The nanobody covered a surface of TNF alpha induced protein 2 (Boreoeutheria) formed by helices and adjoining loops, where aliphatic and aromatic side chains lay among charged ones. All structures were models, and every effect on binding was calculated rather than measured.

Target sequence: MHAHVSRSCLAPAPRTPGFKASRAGRELPPPPTVRAHSASPPPPQELMEAVHLHLVKEYIVRLSKRSLVLKTSEQQQQLAGHIQASADLIQRFCTQNGSPAAWLHHALPKLAEIIRLQDPSAIKIEVATYATWYPDFSKGHLSAILAIKGNLSSSEVKSIRSILDVSTGTHEPFKSLFSLIKVG

Starting nanobody: QVQLQESGGGLVQAGGSLRLSCAASGHTSSLIKMGWFRQAPGKEREFVGAIFLPIGLTSYADSVKDRFTISRDNAKNTVYLEMNNLKPEDTAVYYCAAEDGRNPWSLPTKDDYYWGQGTQVTVSS

Structure prediction before any mutation:
């Protein structure tokens, strides 16, 4: 699990207009030498939301495509810990730089929890919860995550996948996450 | 703005049964999961069981799986923990917890996770 992903995903070049996007005591006066007469950049919040989405999306893509199979609970718990740590880093970076995207907050932590859990009934509950939060989360996406858990039987995987047939989430998504993610 | 109130705790002899209730009030329509945790003196709080409210799917800790049952009464916004064949090691303060299912796009804070104040269960030998 050599992932330089979190470091390489975090480093957008600094931009001068970001000084004025902050609110709540992080606002700084612009430098007196700012002399850009260029086209207005997008607001820092919109830029940071796009960065936030990209980081979360690319992390999920890489997690889903590693062909990683972990056969023990301990290995799965270690991976879940790494995913959670990466989620914390992404959240802190994006929030500190003005991302308004609270909707991305649970995307990686809940996947980490699904990977950590061993009891199929507990996994079903968290999958159902996740599908409520991200209605574009599909059986294909779920299968890619469950493939990591090498100690699940074929019947357990089928049973967990069937939860997505009965999900009755009550709110509609405003924004796509998993629709942007292609899996096999 | 959800409040959880546990009730039904008490003293019971080993092998006995007890039913705990957790009544939710306030903006309860957004709750998607309720569960039970317990904490014995000198120990960390541990998971007991949970229910996914929209479809009644339940899960339990291994230590209680064949003895405890979670059920609900949607009309009363109440979840129950039915504890059978109680053992002295089940002695603990039992806490109800609830998870808000509102779209995370609007819920960045800890206010979306609620805890009750706990009810004591004591199992004597």
């Amino acid at each position: 699990m050599h992932a330089h992903v979190s470091r390489s995903c975090l480093a957008p070049a600094p931009r001068t207009p970001g000084f004025k996007a902050s609110r709540a005591g992080r606002e700084l006066p612009p430098p007196p030498t700012v002399r850009a007469h260029s086209a207005s950049p997008p607001p820092p919040q919109e830029l940071m939301e796009a960065v936030h989405l990209h980081l979360v999306k690319e992390y999920i893509v890489r997690l889903s495509k590693r062909s990683l199979v972990l056969k023990t609970s301990e290995q799965q718990q270690q991976l879940a810990g790494h995913i959670q740590a990466s989620a914390d880093l992404i959240q802190r970076f994006c929030t500190q730089n003005g991302s308004p995207a609270a909707w991305l907050h649970h995307a990686l932590p809940k996947l980490a929890e699904i990977i950590r859990l061993q009891d199929p009934s507990a996994i079903k509950i968290e999958v159902a919860t996740y599908a409520t939060w991200y209605p574009d989360f599909s059986k294909g996406h779920l299968s890619a995550i469950l493939a990591i858990k090498g100690n699940l039987s074929s019947s357990e995987v089928k049973s967990i996948r069937s939860i997505l047939d009965v999900s009755t989430g009550t709110h509609e998504p405003f924004k796509s996450l998993f629709s942007l993610i292609k899996v096999g | 703005q959800v409040q959880l109130q546990e009730s039904g705790g008490g003293l019971v002899q080993a092998g006995g049964s007890l039913r705990l209730s957790c009544a939710a009030s306030g903006h309860t329509s957004s709750l998607i999961k309720m569960g039970w945790f317990r904490q014995a003196p000198g120990k960390e709080r541990e998971f007991v069981g949970a229910i996914f409210l929209p479809i009644g799917l339940t899960s339990y800790a291994d230590s209680v799986k064949d003895r405890f049952t979670i059920s609900r009464d949607n009309a009363k916004n109440t979840v129950y923990l039915e504890m059978n064949n109680l053992k002295p090691e089940d002695t603990a303060v039992y806490y109800c917890a609830a998870e808000d299912g509102r779209n995370p796009w609007s819920l960045p804070t800890k206010d979306d996770y609620y805890w009750g104040q706990g009810t004591q269960v004591t199992v004597s030998s």

Numbering is sequential along each chain, not by an antibody scheme. Mutated residues belong to the binder, and their contact partners to the target. Each round was compared with the baseline, the best design up to that point.

Round 1 tested G101K+W105G in CDR3. Gly101 had grazed the target's Thr132 and Trp133, while Trp105 had rested on Pro173 and Phe174. Predicted binding was essentially unchanged, and neither mutation was kept. Lys101 found no steady partner and Gly105 only brushed Ala102 and Trp103. The pose shifted, bringing the binder's Pro108 against the target's His105 and His106, which may have offset the lost aromatic packing.

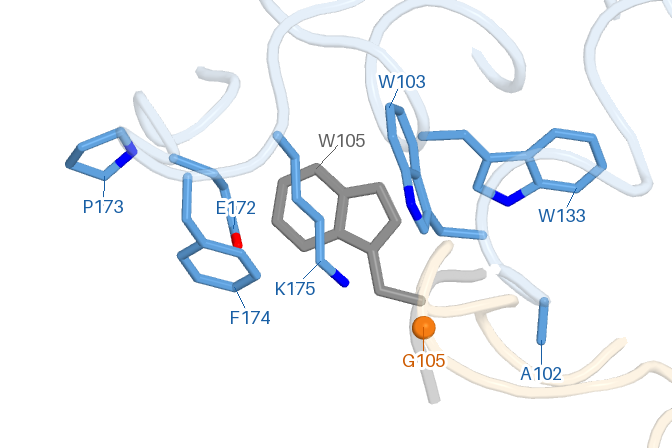
W105G near the target's Trp103, Pro173 and Phe174, with the old side chain gray, the new one orange and target residues blue. Here and below, any dashes link polar atoms that lie close in one sampled model; the description keeps to bonds found in a majority of the models.

Round 2 introduced P54K in CDR2, where the proline had no consistent target contact. The variant outperformed the starting design in silico and became the baseline. In a shifted pose, Lys54 hydrogen-bonded to the backbone of Ser167 and Thr168 and lay against Thr168. Its long side chain and amine tip probably reached a loop that proline could not.

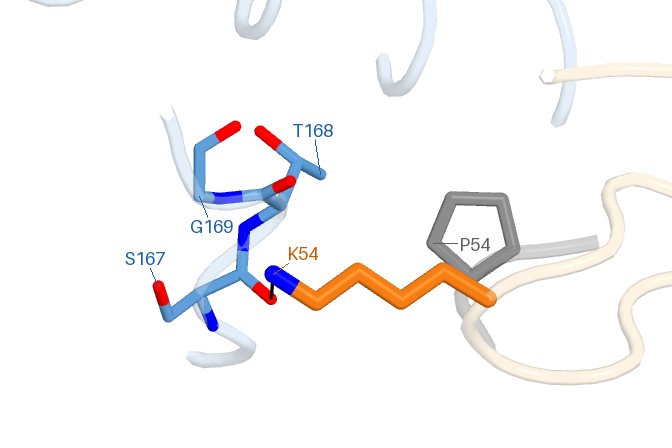
P54K beside the target's Ser167, Thr168 and Gly169.

Round 3 combined K33G+Y113F. Lys33, in CDR1, had formed a salt bridge with the target's Glu126 and packed against Ile125, close to the like-charged Lys110; Tyr113, in CDR3, had touched Ala11. Predicted binding was far weaker, and the pair was discarded. The variant could not be placed on the target with confidence. Removing the salt bridge was a plausible cause, though the mutations were not tested separately.

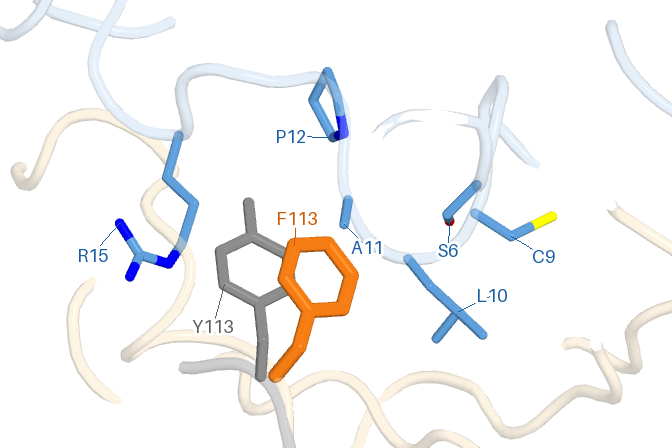
Y113F near the target's Cys9, Leu10 and Ala11.

In round 4, I55L+G101I altered a CDR2 isoleucine that contacted the target's Val166 and a glycine that skimmed Trp133. This design was expected to be a stronger binder, and both mutations entered the baseline. The pose moved, Leu55 stayed on Val166, and Ile101 met Thr132 and His171. Added nonpolar surface at 101 may have helped, but neither mutation could be credited alone.

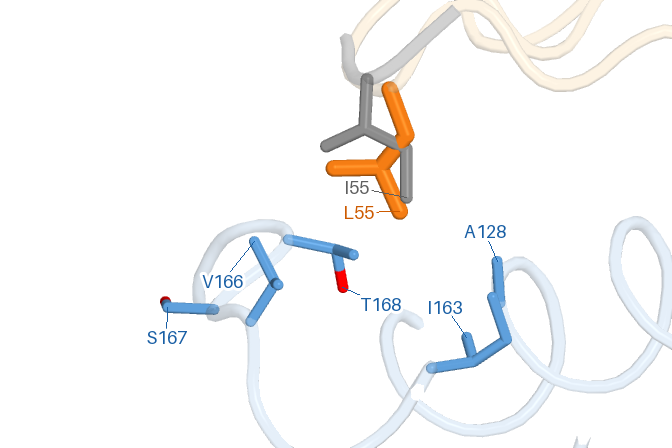
I55L beside the target's Ile163 and Val166.

Round 5 made S59I, replacing a CDR2 serine that sat against the target's Ser121 and Ala122. The variant underperformed severely in silico and was dropped. No reliable pose emerged, perhaps because a beta-branched, nonpolar side chain suited this partly polar site poorly.

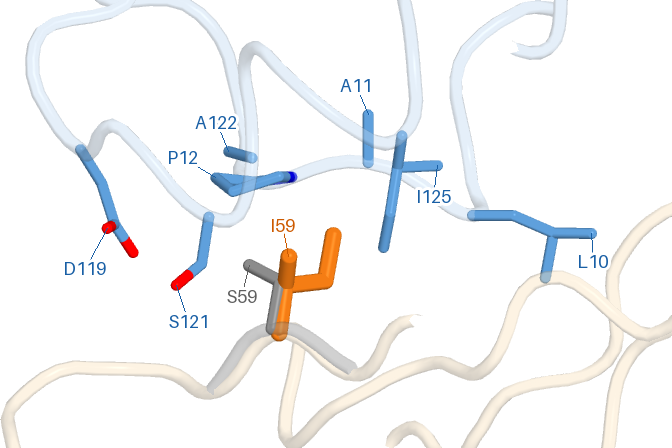
S59I near the target's Asp119, Ser121 and Ala122.

L55V, in round 6, shortened the leucine lying on the target's Val166. Predicted binding was weaker, so leucine stayed. Val55 still reached Val166, but the binder's Lys65 lost its salt bridge to Asp119 and its Ile101 left His171. The shorter side chain may have seated the binder less well.

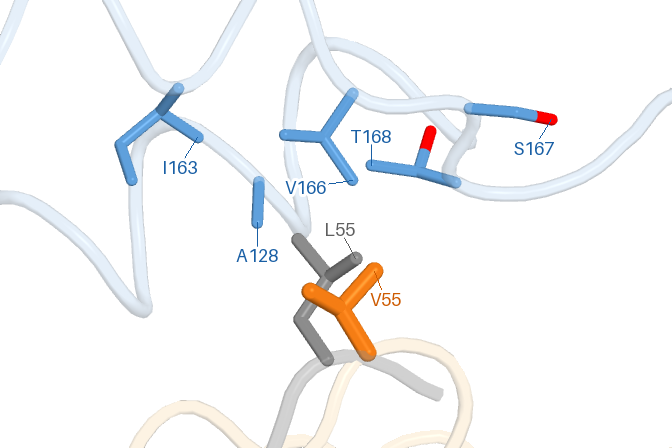
L55V beside the target's Ile163 and Val166.

Round 7 applied I32K to a CDR1 isoleucine that covered the target's Thr129 and Thr132. A weaker binder was expected, and the baseline stood. Lys32 barely reached Thr132, and in the altered pose the binder's Pro104 came off Trp133. Lysine apparently could not replace compact hydrophobic packing on the threonines.

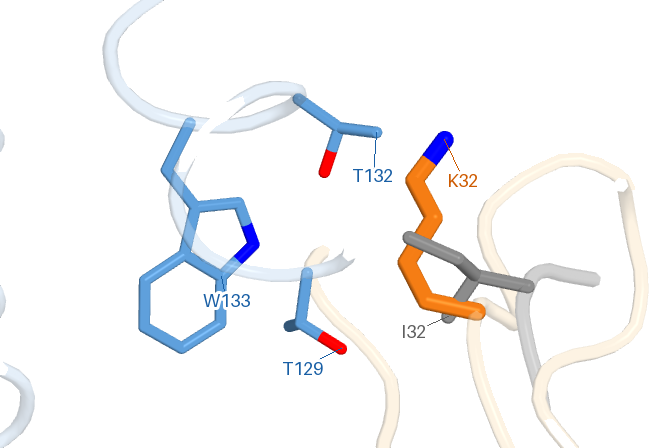
I32K near the target's Thr129, Thr132 and Trp133.

Round 8 examined L107V in CDR3, where leucine had touched the target's Ala102. The variant performed about as well in silico and was not adopted. Val107 had no lasting contact, suggesting that the original one contributed little.

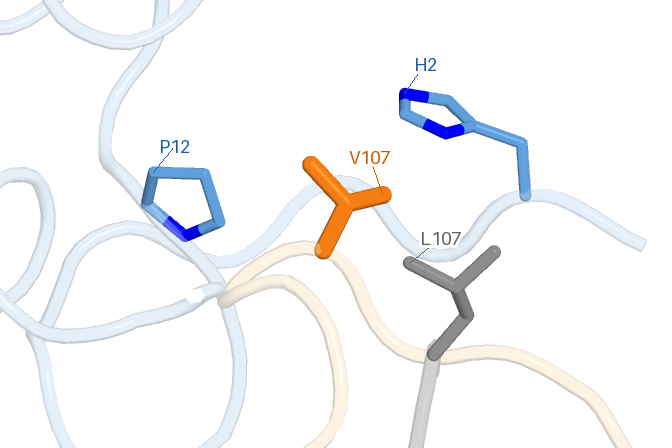
L107V with the target's His2 and Pro12.

In round 9, L57F replaced a CDR2 leucine nestled against the target's Lys124, Ile125 and Ile163. Predicted binding was much weaker, and leucine was retained. Phe57 kept only Ile163, so a flat, rigid ring probably fitted this helical surface less well than a branched aliphatic chain.

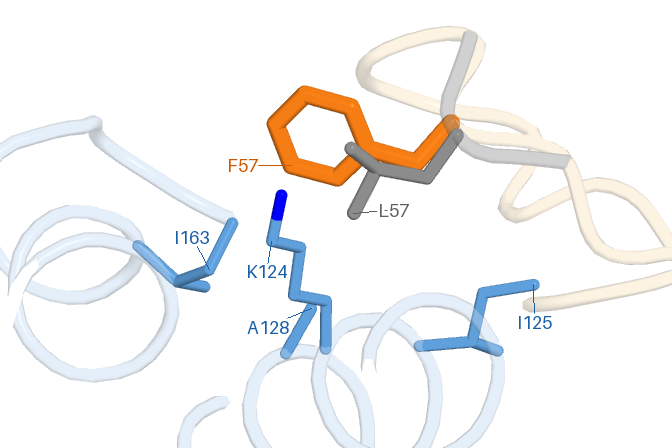
L57F among the target's Lys124, Ile125, Ala128 and Ile163.

Round 10 tried S59N at the serine adjoining the target's Ser121 and Ala122. There was no appreciable change in predicted binding, and serine remained. With the pose adjusted, Asn59 preserved both contacts and hydrogen-bonded to Asp119 and Ser121. Those bonds may merely have replaced bonds to water.

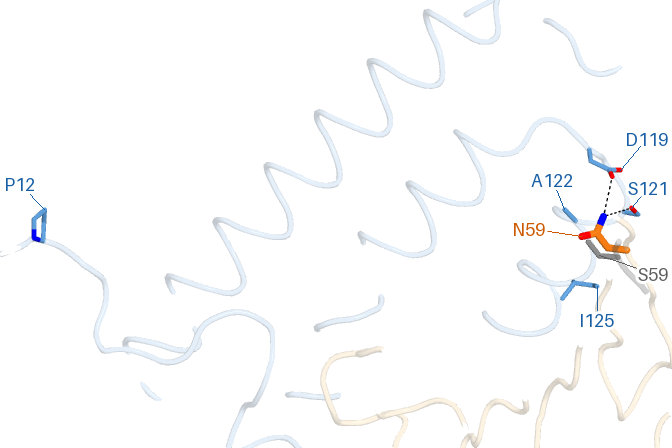
S59N beside the target's Asp119, Ser121 and Ala122.

Round 11 brought L57E to the leucine contacting the target's Lys124, Ile125 and Ile163. It underperformed the baseline in silico and was set aside. Glu57 packed against Lys124 and Ile125 and formed a salt bridge with Lys124, but lost Ile163 as the pose shifted. The ion pair seemingly did not repay the cost of placing a charge on a hydrophobic patch.

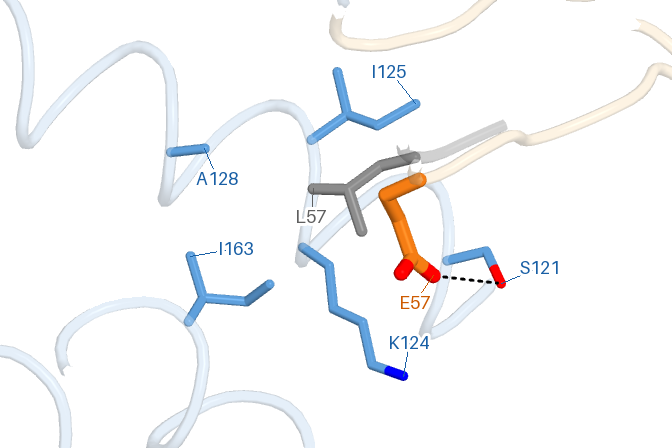
L57E among the target's Lys124, Ile125 and Ile163.

Round 12 introduced P104R in CDR3. The proline had packed against the target's Trp103 and Trp133 and shared a backbone hydrogen bond with Trp103. Predicted binding was stronger, and the mutation was carried forward. Arg104 lay against Trp133 and Glu172 and hydrogen-bonded to the Pro173 backbone. In the new pose, the binder's Ile101 and Asn103 also met Trp133, while its Lys33 bonded to Thr129 and moved clear of Lys110. Arginine's reach and this wider rearrangement probably both contributed.

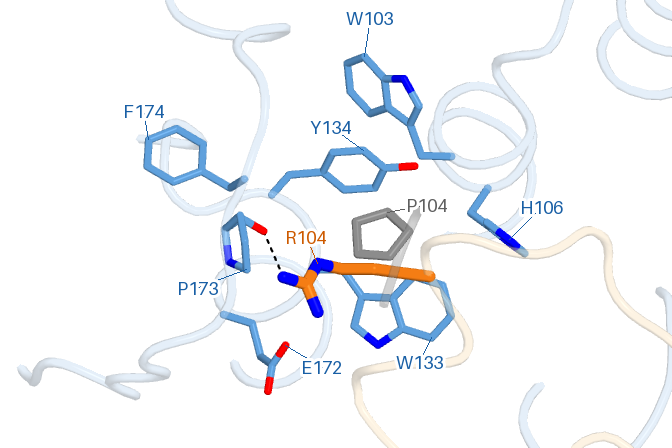
P104R near the target's Trp133, Glu172 and Pro173.

Round 13 paired L55K+Y113R, at residues that had rested on the target's Val166 and Cys9, respectively. The result was expected to be a weaker binder and was not kept. Lys55 only grazed Ile163 and Val166, Arg113 had no stable partner, and the binder's Phe52 and Lys54 slipped off Thr168. Either new charge could have disrupted nonpolar packing.

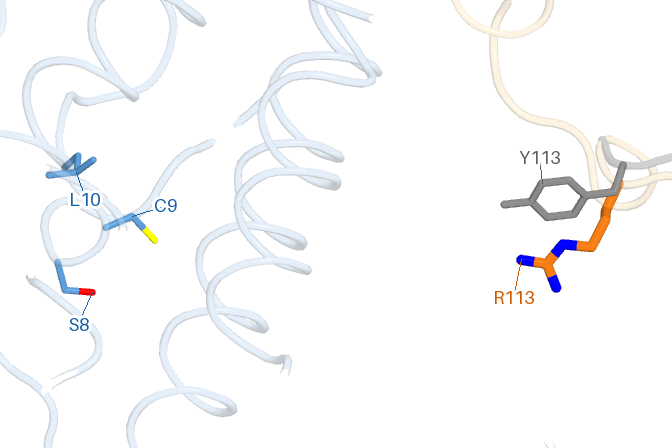
Y113R near the target's Ser8, Cys9 and Leu10.

In round 14, F52W+K54L changed CDR2. Phe52 had spanned the target's Ile125, Ala128, Thr129 and Thr168, and Lys54 had also touched Thr168. The pair underperformed by a wide margin in silico, leaving the baseline in place. Trp52 kept Ile125 and Ala128 but traded both threonines for Val166, while Leu54 only skimmed the neighboring loop. The pose shifted and the binder's Leu57 lost Ile163. The larger ring, the loss of lysine, or both may have been responsible.

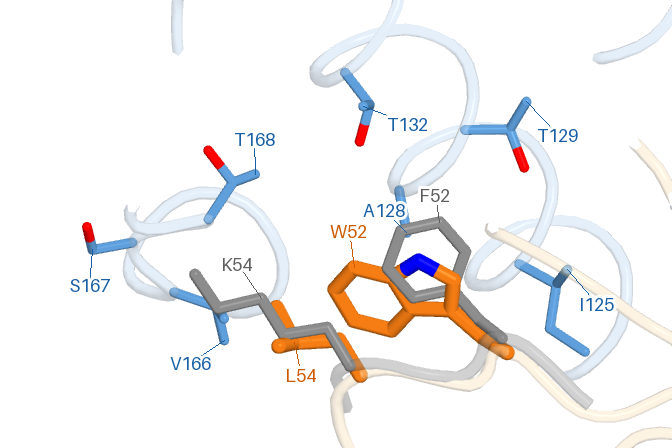
F52W+K54L near the target's Ile125, Ala128, Thr129, Val166 and Thr168.

Round 15 tested Y113W at the tyrosine lying against the target's Cys9. Predicted binding held level, and tyrosine was kept. Trp113 made only a glancing contact with Val5, suggesting that packing on Cys9 was dispensable.

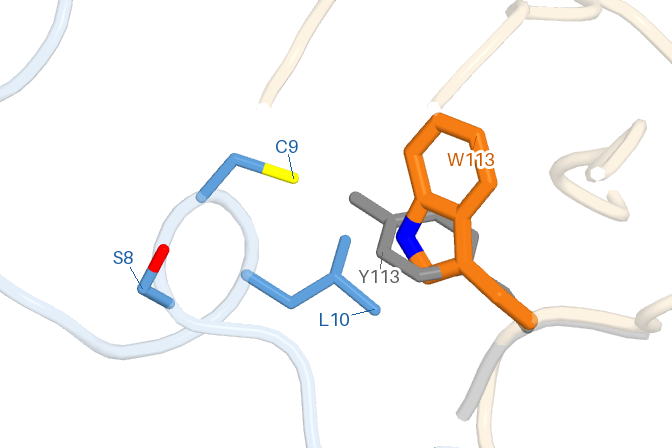
Y113W near the target's Ser8, Cys9 and Leu10.

Round 16 combined N103D+Y113L in CDR3, where the binder's Asn103 had touched the target's Trp133 and Tyr113 had touched Cys9. The variant was comparable to the baseline in silico and was not taken forward. In a shifted pose, Asp103 kept Trp133 and bonded through its backbone to His106, while Leu113 contacted Cys9 and Leu10. The added contacts did not explain the neutral result.

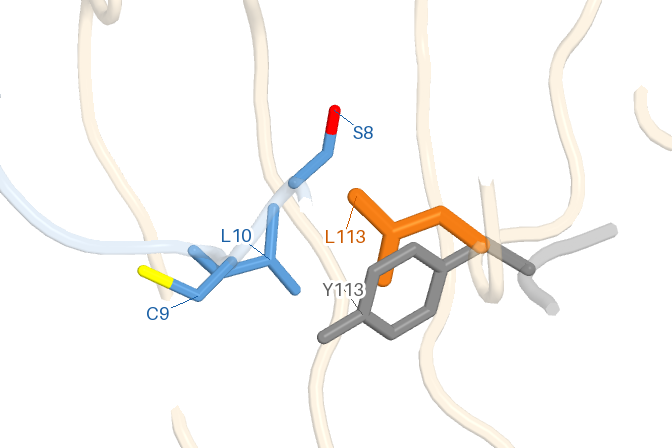
Y113L near the target's Ser8, Cys9 and Leu10.

Round 17 placed S59D at the serine facing the target's Ser121 and Ala122. The design was expected to bind about equally well, so serine stayed. The pose shifted, and Asp59 kept both contacts and hydrogen-bonded to Ser121. However, it and the binder's Asp62 lay near the target's Asp119, where repulsion may have canceled any gain.

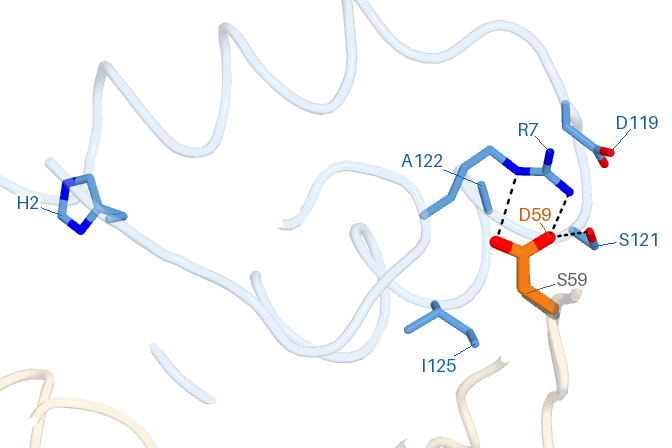
S59D beside the target's Asp119, Ser121 and Ala122.

The best design overall came from round 12 and carried P54K+I55L+G101I+P104R. Its interface was modeled with confidence, and its predicted binding was far stronger than that of the starting nanobody.

Final nanobody: QVQLQESGGGLVQAGGSLRLSCAASGHTSSLIKMGWFRQAPGKEREFVGAIFLKLGLTSYADSVKDRFTISRDNAKNTVYLEMNNLKPEDTAVYYCAAEDIRNRWSLPTKDDYYWGQGTQVTVSS

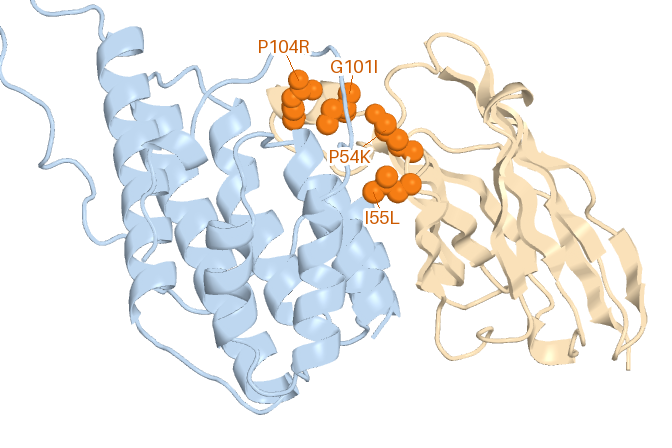
The final complex, with the target pale blue, the binder pale orange and side chains differing from the start as orange spheres.

The predictions favored closely fitting hydrophobic side chains along the target's helix from Lys124 to Trp133 and at nearby Ile163 and Val166. Binder Leu57 was preferred to an aromatic or acidic residue, Leu55 to valine, and Ile32 to lysine. Phe52 and Lys33, the partner of the target's Glu126, appeared worth preserving, and Ile101 suited Thr132 and Trp133, although evidence for these three came from paired mutations.

Long basic side chains were favored at binder positions 54 and 104, where they could reach the backbone of the target's loops around Thr168 and Pro173. Position 59 accepted small polar residues but not isoleucine, while 107 and 113 tolerated some uncharged replacements without benefit. Overall, the models argued against putting charge on the hydrophobic contacts or adding ring bulk in CDR2, and an extra hydrogen bond or salt bridge did not by itself ensure stronger predicted binding.